# Nanobody design against a bacterial transcriptional activator domain-containing protein

The target is a bacterial transcriptional activator domain-containing protein from Acidobacteriota, possibly a single domain of it.

Target sequence: MVAAILRQVVGRESESQADNALVSAFRSQIVRALGEGRWRFADHFCDKLLAEEPRNLEAWLLKGHLAWRHFHDTQAALNCFQRVVILGGFESSNEYVARARNSLAQLLEQLS

Starting nanobody binder, numbered sequentially: EVQLVESGGGLVQAGGSLRLSCVASGITGPLWVTAWYRQPPGNERDWVATIMIGGTEYADSVKGRFTVSRDNAKNTLYLQMNSLEPEDTATYYCWDWEDAIWGQGTLVTVSS

Modelled complex:
């Protein structure tokens, strides 16, 4: 709904601008939801953001932490953190990949 | 070990301004998702503001008066509070979402 409206207003030649504005709107909802402690809403808007940017490392990392710390769903957390590493590259210096590797290590240590 | 230390609280007259700081130590990388909360005397802890790389959001009660910012070189989170009102009286806490760590709090008292 919002994506279609933004693309219509911004114009067909600026589809990347419409996608950026939509992703920015979803990110704002995520930040507010995290601050208000609305974990399921934060997760929902991460899913919406990922529908627009499937390779968004931050959104996958957020979902991993939500699953781990708030939903207590270890398998979902592992899957999300592994997704970050796969998408970003195992040896990447990317900040989100490094965080995912650290989170994986901590989580696996807790299970042992 | 991650530690958060708030400072800058004190007594201020209504209409005044105050800047709070939160210094993080023991972190392995730049701060990611951090927030300010406040606890008025005898009340529950309320969300104030959240900052992450791609976005910043504020509780409606402080929007336009408070500004959160971050200096990653100093691992420091700031809260600039302007146009202070007596209802802003509270202990202010910074919070690191990734590690689920709270600071000790700094008391702000706004006199009429």
């Amino acid at each position: 709904m919002v994506a279609a409206i933004l693309r219509q207003v911004v114009g067909r030649e600026s589809e990347s601008q419409a996608d950026n504005a939509l992703v920015s709107a979803f990110r704002s909802q995520i930040v507010r939801a995290l601050g208000e402690g609305r974990w399921r809403f934060a997760d929902h808007f991460c899913d919406k953001l990922l529908a627009e940017e499937p390779r968004n490392l931050e959104a996958w990392l957020l979902k991993g932490h939500l699953a781990w710390r708030h939903f207590h769903d270890t398998q979902a957390a592992l899957n999300c953190f592994q997704r970050v590493v796969i998408l970003g590259g195992f040896e990447s210096s990317n900040e989100y990949v490094a965080r995912a590797r650290n989170s994986l290590a901590q989580l696996l240590e807790q299970l042992s | 070990e991650v530690q958060l230390v708030e400072s800058g609280g004190g007594l201020v007259q209504a209409g005044g301004s105050l800047r709070l700081s939160c210094v993080a130590s023991g972190i392995t990388g730049p701060l990611w998702v951090t927030a300010w909360y406040r606890q008025p005397p005898g009340n529950e802890r309320d969300w104030v503001a959240t900052i992450m790389i791609g976005g910043t959001e504020y509780a409606d009660s402080v929007k336009g008066r408070f500004t959160v910012s971050r200096d990653n070189a100093k691992n420091t989170l700031y809260l600039q509070m302007n146009s202070l009102e007596p209802e802003d009286t509270a202990t202010y806490y910074c919070w690191d979402w990734e590690d689920a760590i709270w600071g000790q709090g700094t008391l702000v008292t706004v006199s009429s």

All structures and binding effects here are computed, and none has been tested experimentally.

## 1. G29->N

G29->N makes no appreciable difference to predicted binding, so the starting design remains the reference. In the binder's CDR1, glycine only grazes target R99, and asparagine does no more than graze R99 and N102. Small gains and losses elsewhere may cancel out.

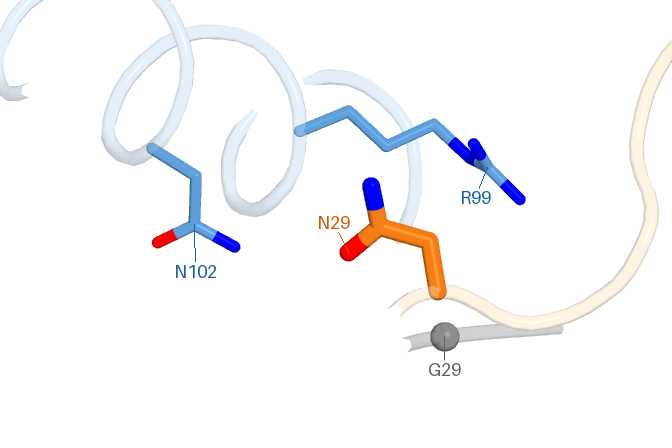
G29->N near target R99 and N102, with the old binder laid onto the new pose, the old side chain gray, the new one orange and target residues blue. Throughout, dashed lines are the polar contacts of just the one model drawn; only those that persist from model to model count as bonds in the text.

## 2. W97->M + D99->H

W97->M + D99->H outperforms the reference in silico and replaces it. In CDR3, methionine keeps tryptophan's packing against target L34, L62 and H65 but gives up W39 and L66. Binder position 99 only brushes target R69 before and after, and binder E98 loses its backbone hydrogen bond to that arginine. A flexible hydrophobic chain may fit this patch more easily, but the contacts do not explain the gain, and neither substitution is tested alone.

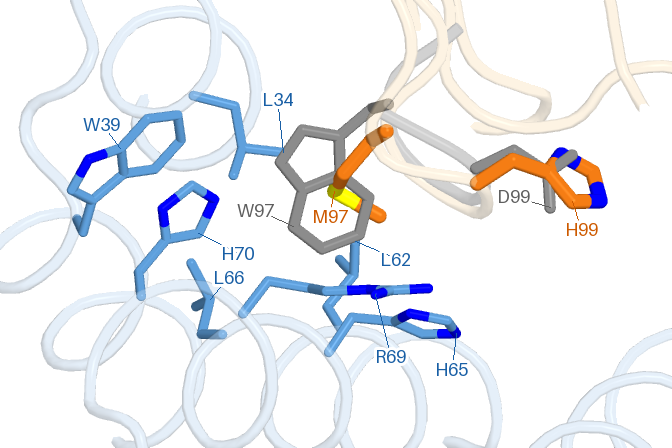
W97->M + D99->H with target L34, W39, L62, H65, L66 and R69.

## 3. T50->I

The predicted effect of T50->I is positive, and this candidate becomes the reference. Threonine in CDR2 packs only against target V31, whereas isoleucine also reaches L34 and G35. A larger nonpolar side chain probably covers this helix face better, outweighing losses such as the hydrogen bond from binder E57 to target S28.

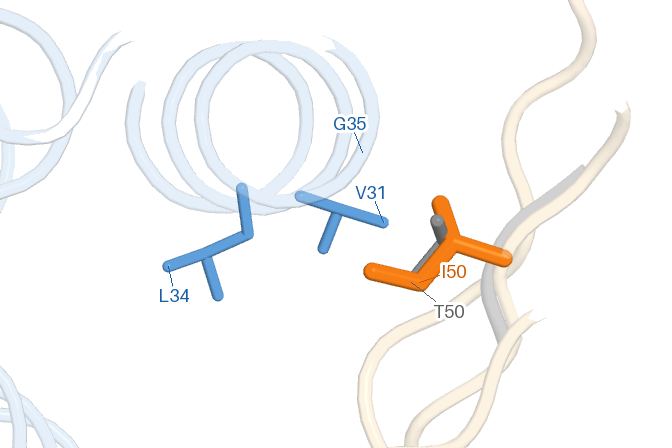
T50->I with target V31, L34 and G35.

## 4. M52->L

M52->L is a much poorer predicted binder and is dropped. Methionine in CDR2 lies against both target V31 and E58, while leucine keeps only V31. Binder E57 also stops packing against target R32, and new hydrogen bonds elsewhere do not compensate. Methionine's longer, unbranched chain may be what lets it span the site.

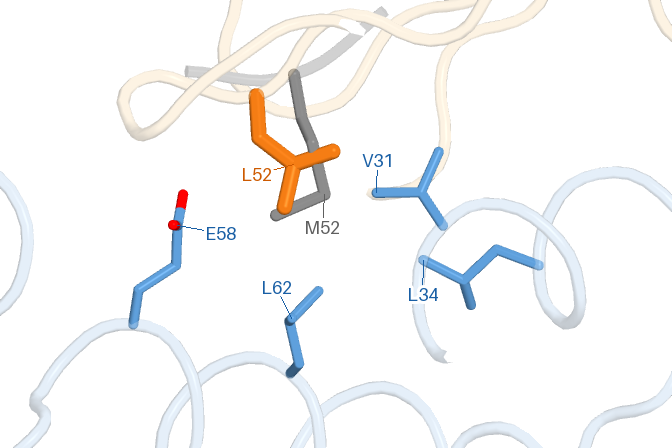
M52->L with target V31, L34, E58 and L62.

## 5. W32->I + M52->Y

W32->I + M52->Y underperforms badly in silico, and the reference stands. Binder W32 in CDR1 hydrogen-bonds to target E58 and nestles among E58, L61, L62, H65, Y96 and R99. Isoleucine lacks both its broad ring and its hydrogen-bond donor, while tyrosine adds bulk at position 52. The complex cannot be modeled reliably, and either change could be responsible.

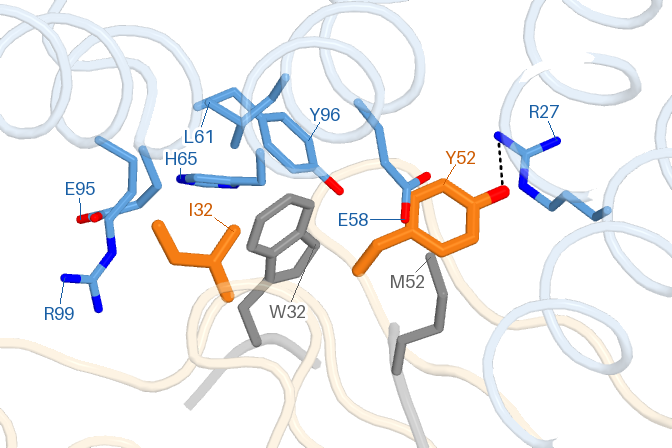
W32->I + M52->Y with target residues including E58, L61, H65 and Y96.

## 6. W32->G + G54->L

W32->G + G54->L is computed to be strongly unfavorable and is not kept. Glycine removes the whole tryptophan side chain, and leucine enlarges a CDR2 position that only skims target R27. No dependable binding arrangement emerges. Emptying the tryptophan's site is the likelier cause, though the leucine may contribute.

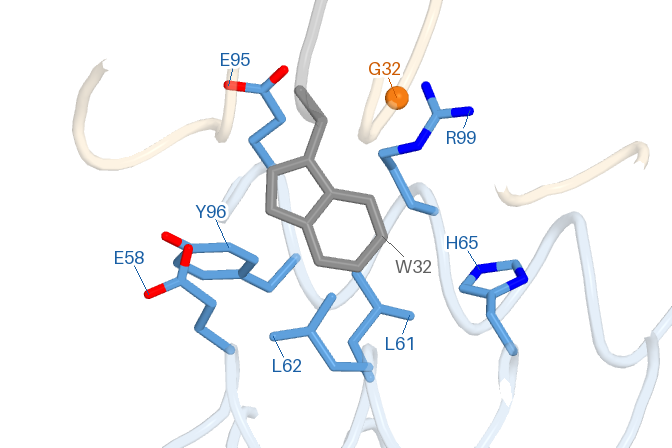
W32->G with target E58, L61, L62, H65, Y96 and R99.

## 7. Y58->F

For Y58->F the predicted effect is strongly negative, leaving the reference in place. Binder Y58 in CDR2 hydrogen-bonds to target R32 through its backbone, whereas phenylalanine makes only a glancing contact. The deleted hydroxyl is not part of that bond, so any influence is presumably indirect, and the contacts do not fully account for so large a drop.

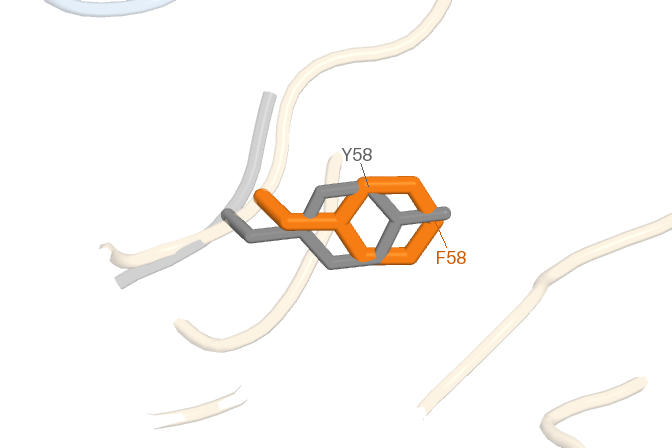
Y58->F, with no target residue close enough to be drawn.

## 8. I50->L

I50->L performs about as well as the reference in silico, and isoleucine stays. Leucine covers the same target residues, V31, L34 and G35, with minor rearrangements nearby. This suggests that hydrophobic bulk matters more here than where the chain branches.

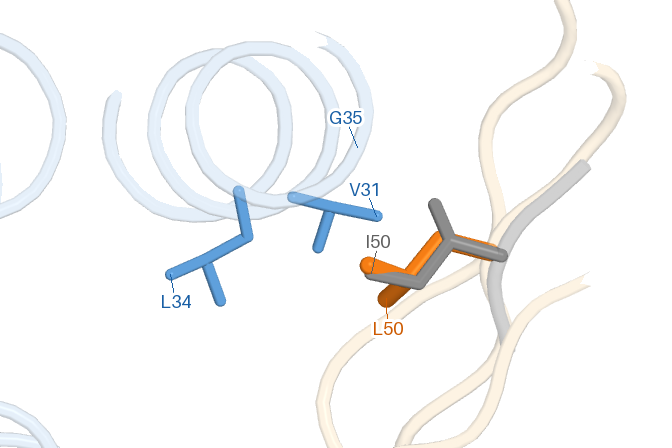
I50->L with target V31, L34 and G35.

## 9. G54->D + Y58->R

G54->D + Y58->R is computed to be neutral and is not adopted. Aspartate trades a faint contact with target R27 for a place near the like-charged target E58, with no evident net cost. Arginine preserves the backbone hydrogen bond to target R32, so that bond does not require an aromatic ring.

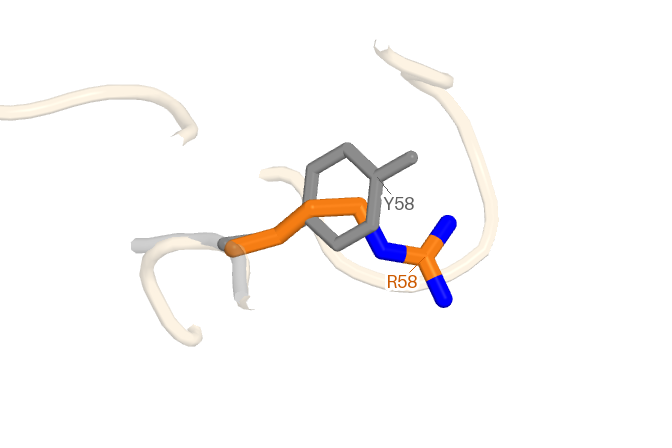
Y58->R, with no target residue near enough to appear.

## 10. I53->K + T56->Y

I53->K + T56->Y is a better predicted binder and becomes the reference. In CDR2, isoleucine's packing against target Y96 gives way to light lysine contacts with E95 and Y96. Position 56 only grazes target V31 as either residue. Lysine's positive charge may suit the nearby acidic E95, but no salt bridge appears, and the contacts neither explain the gain nor assign it to one substitution.

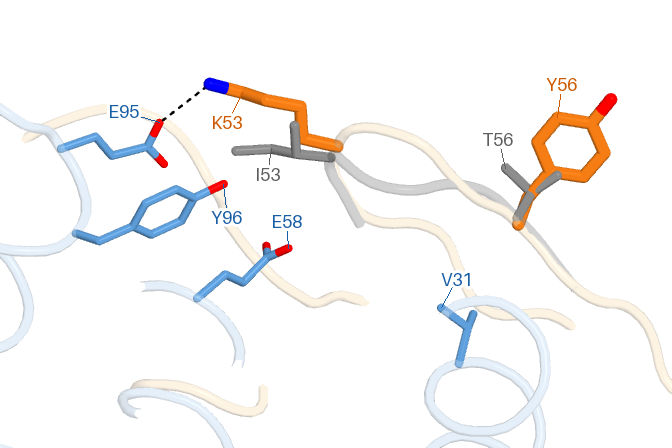
I53->K + T56->Y with target V31, E58, E95 and Y96.

## 11. T28->I + Y58->R

The predicted effect of T28->I + Y58->R is negligible, so the reference is unchanged. Binder T28 in CDR1 has only a marginal contact with target N102, and isoleucine makes no lasting one. Arginine again retains the backbone bond to target R32.

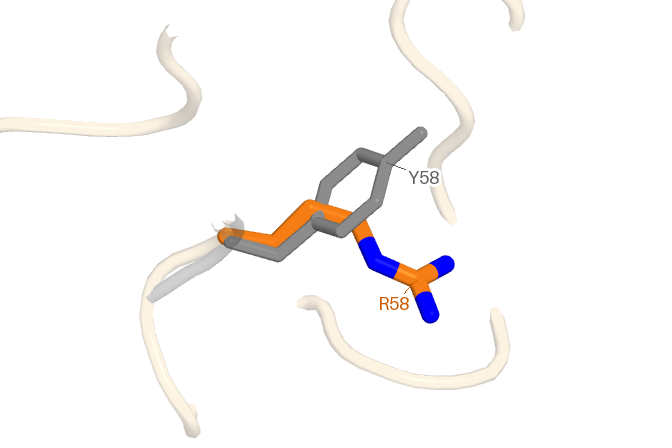
Y58->R, shown without target residues because none is close enough.

## 12. Y56->I + M97->E

Y56->I + M97->E underperforms in silico and is set aside. Position 56 still just brushes target V31. Glutamate hydrogen-bonds to target H70 but abandons methionine's packing against L34, L62 and H65, and binder W95 loses its hold on target W39. A charged group probably suits this largely hydrophobic patch poorly, although the substitution is not isolated.

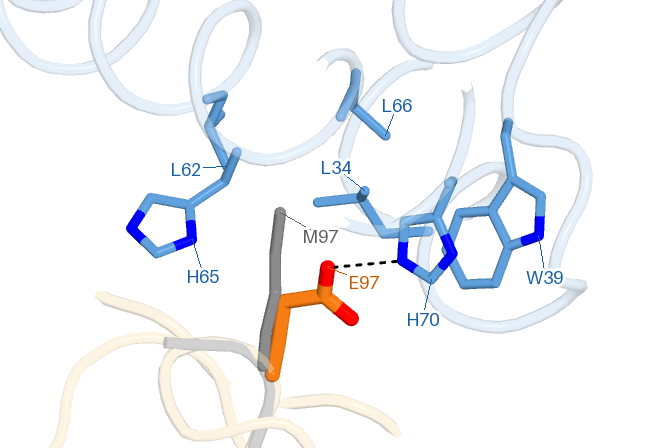
M97->E with target L34, W39, L62, H65, L66 and H70.

## 13. T28->N + P30->R

T28->N + P30->R is neither a better nor a poorer predicted binder, and the reference holds. Asparagine lets go of the faint contact with target N102. Arginine keeps proline's hydrogen bond to target R99, which is made by the CDR1 backbone and may therefore tolerate very different side chains.

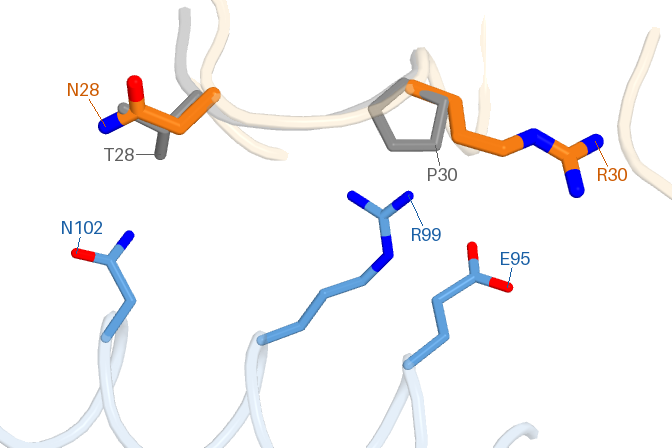
T28->N + P30->R with target E95, R99 and N102.

## 14. K53->L + Y58->W

K53->L + Y58->W is computed to be highly unfavorable and is discarded. Leucine restores packing against target Y96, and tryptophan keeps the backbone bond to target R32, so the contacts offer no explanation. Losing the charge near target E95 could matter, as could a large, mostly nonpolar ring at binder position 58.

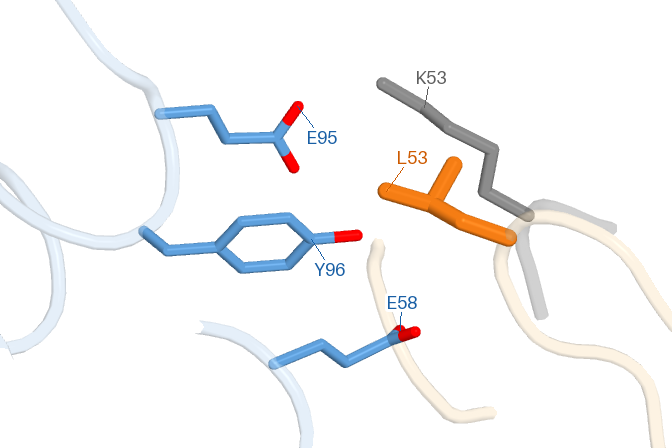
K53->L with target E58, E95 and Y96.

## 15. I50->Q + W95->F

With I50->Q + W95->F, the predicted effect is sharply negative, and neither is retained. Glutamine still lies against target V31, L34 and G35 and adds a hydrogen bond to the G35 backbone. In CDR3, the smaller phenylalanine loses tryptophan's packing against target W39, while binder W47 loses its packing against target R32. The lost packing, a polar amide on a nonpolar surface, or both may be responsible.

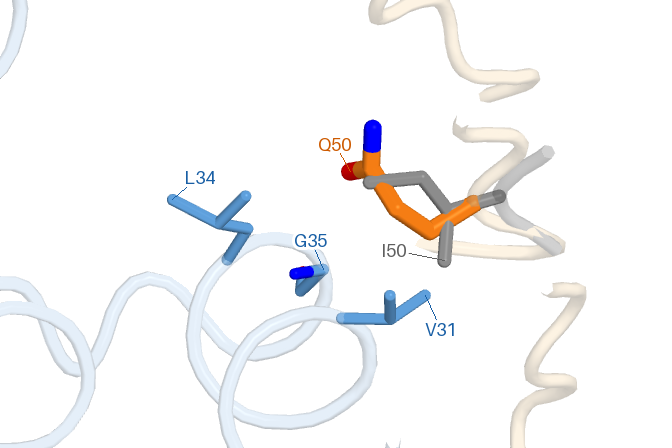
I50->Q with target V31, L34 and G35.

## 16. W32->N

W32->N is a far poorer predicted binder, so tryptophan stays. No trustworthy complex is obtained, and this time the change at position 32 is enough by itself. Asparagine can donate a hydrogen bond but is probably too small and polar to replace the ring amid target L61, L62, H65 and Y96.

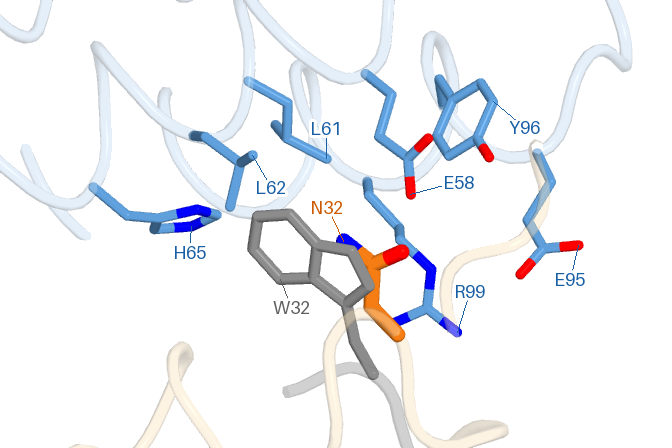
W32->N with target E58, L61, L62, H65, Y96 and R99.

## 17. Y56->R

Y56->R matches the reference in silico and is not carried forward. Tyrosine's slight contact with target V31 disappears, and arginine finds no stable partner. The ring thus seems dispensable, which hints that K53 matters more in candidate 10.

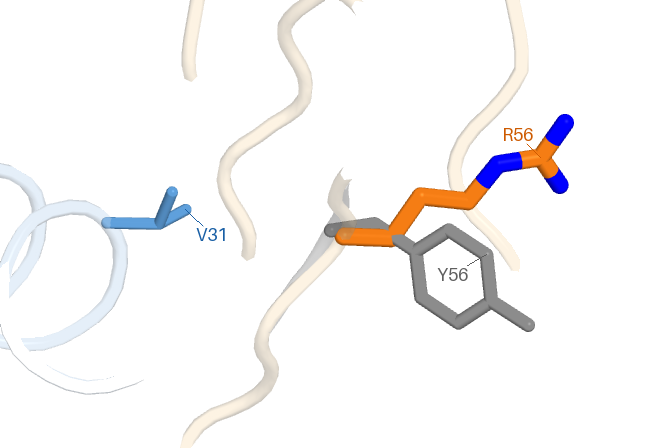
Y56->R with target V31.

## 18. W32->K + E57->Q

W32->K + E57->Q underperforms by a wide margin in silico and is rejected. Lysine could in principle pair with target E58, but it lacks tryptophan's flat packing surface. Glutamine removes the charge behind the salt bridge from CDR2 to target R32. The binder cannot be placed with confidence, and since losing W32 can do that alone, the cost of E57->Q is unknown.

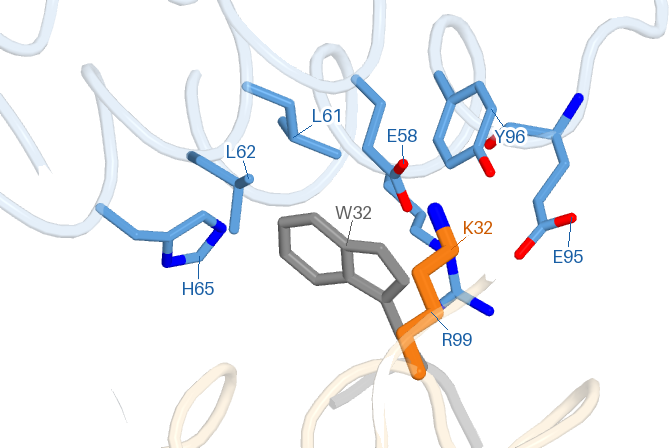
W32->K laid onto the earlier design's pose, with target E58, L61, L62, H65, Y96 and R99.

## 19. Y56->F + Y58->N

Y56->F + Y58->N is computed to make little difference, and the reference is kept. Phenylalanine skims target V31 as tyrosine does, asparagine maintains the backbone bond to target R32, and binder K53 gains a backbone hydrogen bond to target R27. Like arginine, asparagine fits the idea that position 58 tolerates polar side chains.

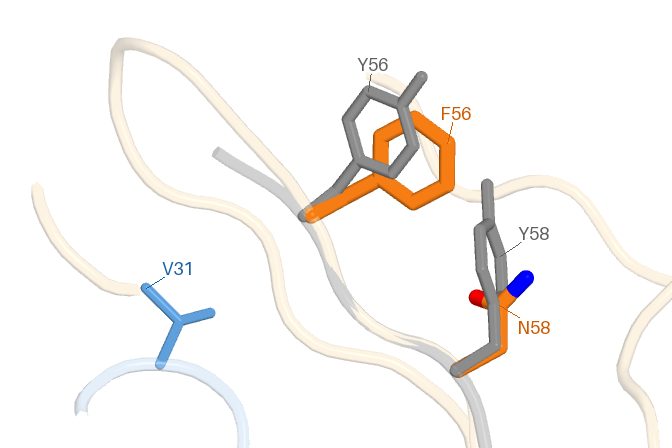
Y56->F + Y58->N with target V31.

## Final design

The best design is candidate 10, which carries T50->I + I53->K + T56->Y + W97->M + D99->H. It is a far better predicted binder than the starting design, with a confidently modeled interface.

Final sequence: EVQLVESGGGLVQAGGSLRLSCVASGITGPLWVTAWYRQPPGNERDWVAIIMKGGYEYADSVKGRFTVSRDNAKNTLYLQMNSLEPEDTATYYCWDMEHAIWGQGTLVTVSS

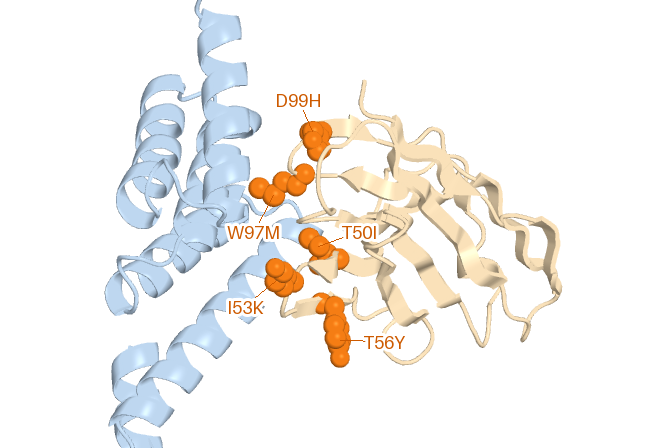
The final complex, with the target pale blue, the binder pale orange and side chains that differ from the start as orange spheres.

## What the predictions favor

Above all, the predictions favor tryptophan at binder position 32, hydrogen-bonded to target E58 and packed among L61, L62, H65, Y96 and R99. Hydrophobic side chains carry much of the rest: isoleucine or leucine at 50 over target V31, L34 and G35, methionine at 52 between V31 and E58, and methionine at 97 against L34, L62 and H65. Binder W95 and W47 add packing against target W39 and R32, respectively.

The favored design also keeps salt bridges from binder E57 and D60 to target R32, and from binder E98 to target R99, though none is tested alone. Binder position 58 appears to prefer a polar group (tyrosine, arginine or asparagine) while bonding to R32 through its backbone. Lysine at 53 may help, and positions 28, 29, 30 and 56 look permissive.

The models argue most clearly against replacing binder W32, and against leucine at 52 or phenylalanine at 58. Glutamate at 97, glutamine at 50, phenylalanine at 95, leucine at 53 and tryptophan at 58 also warrant caution, although each appears only in a pair.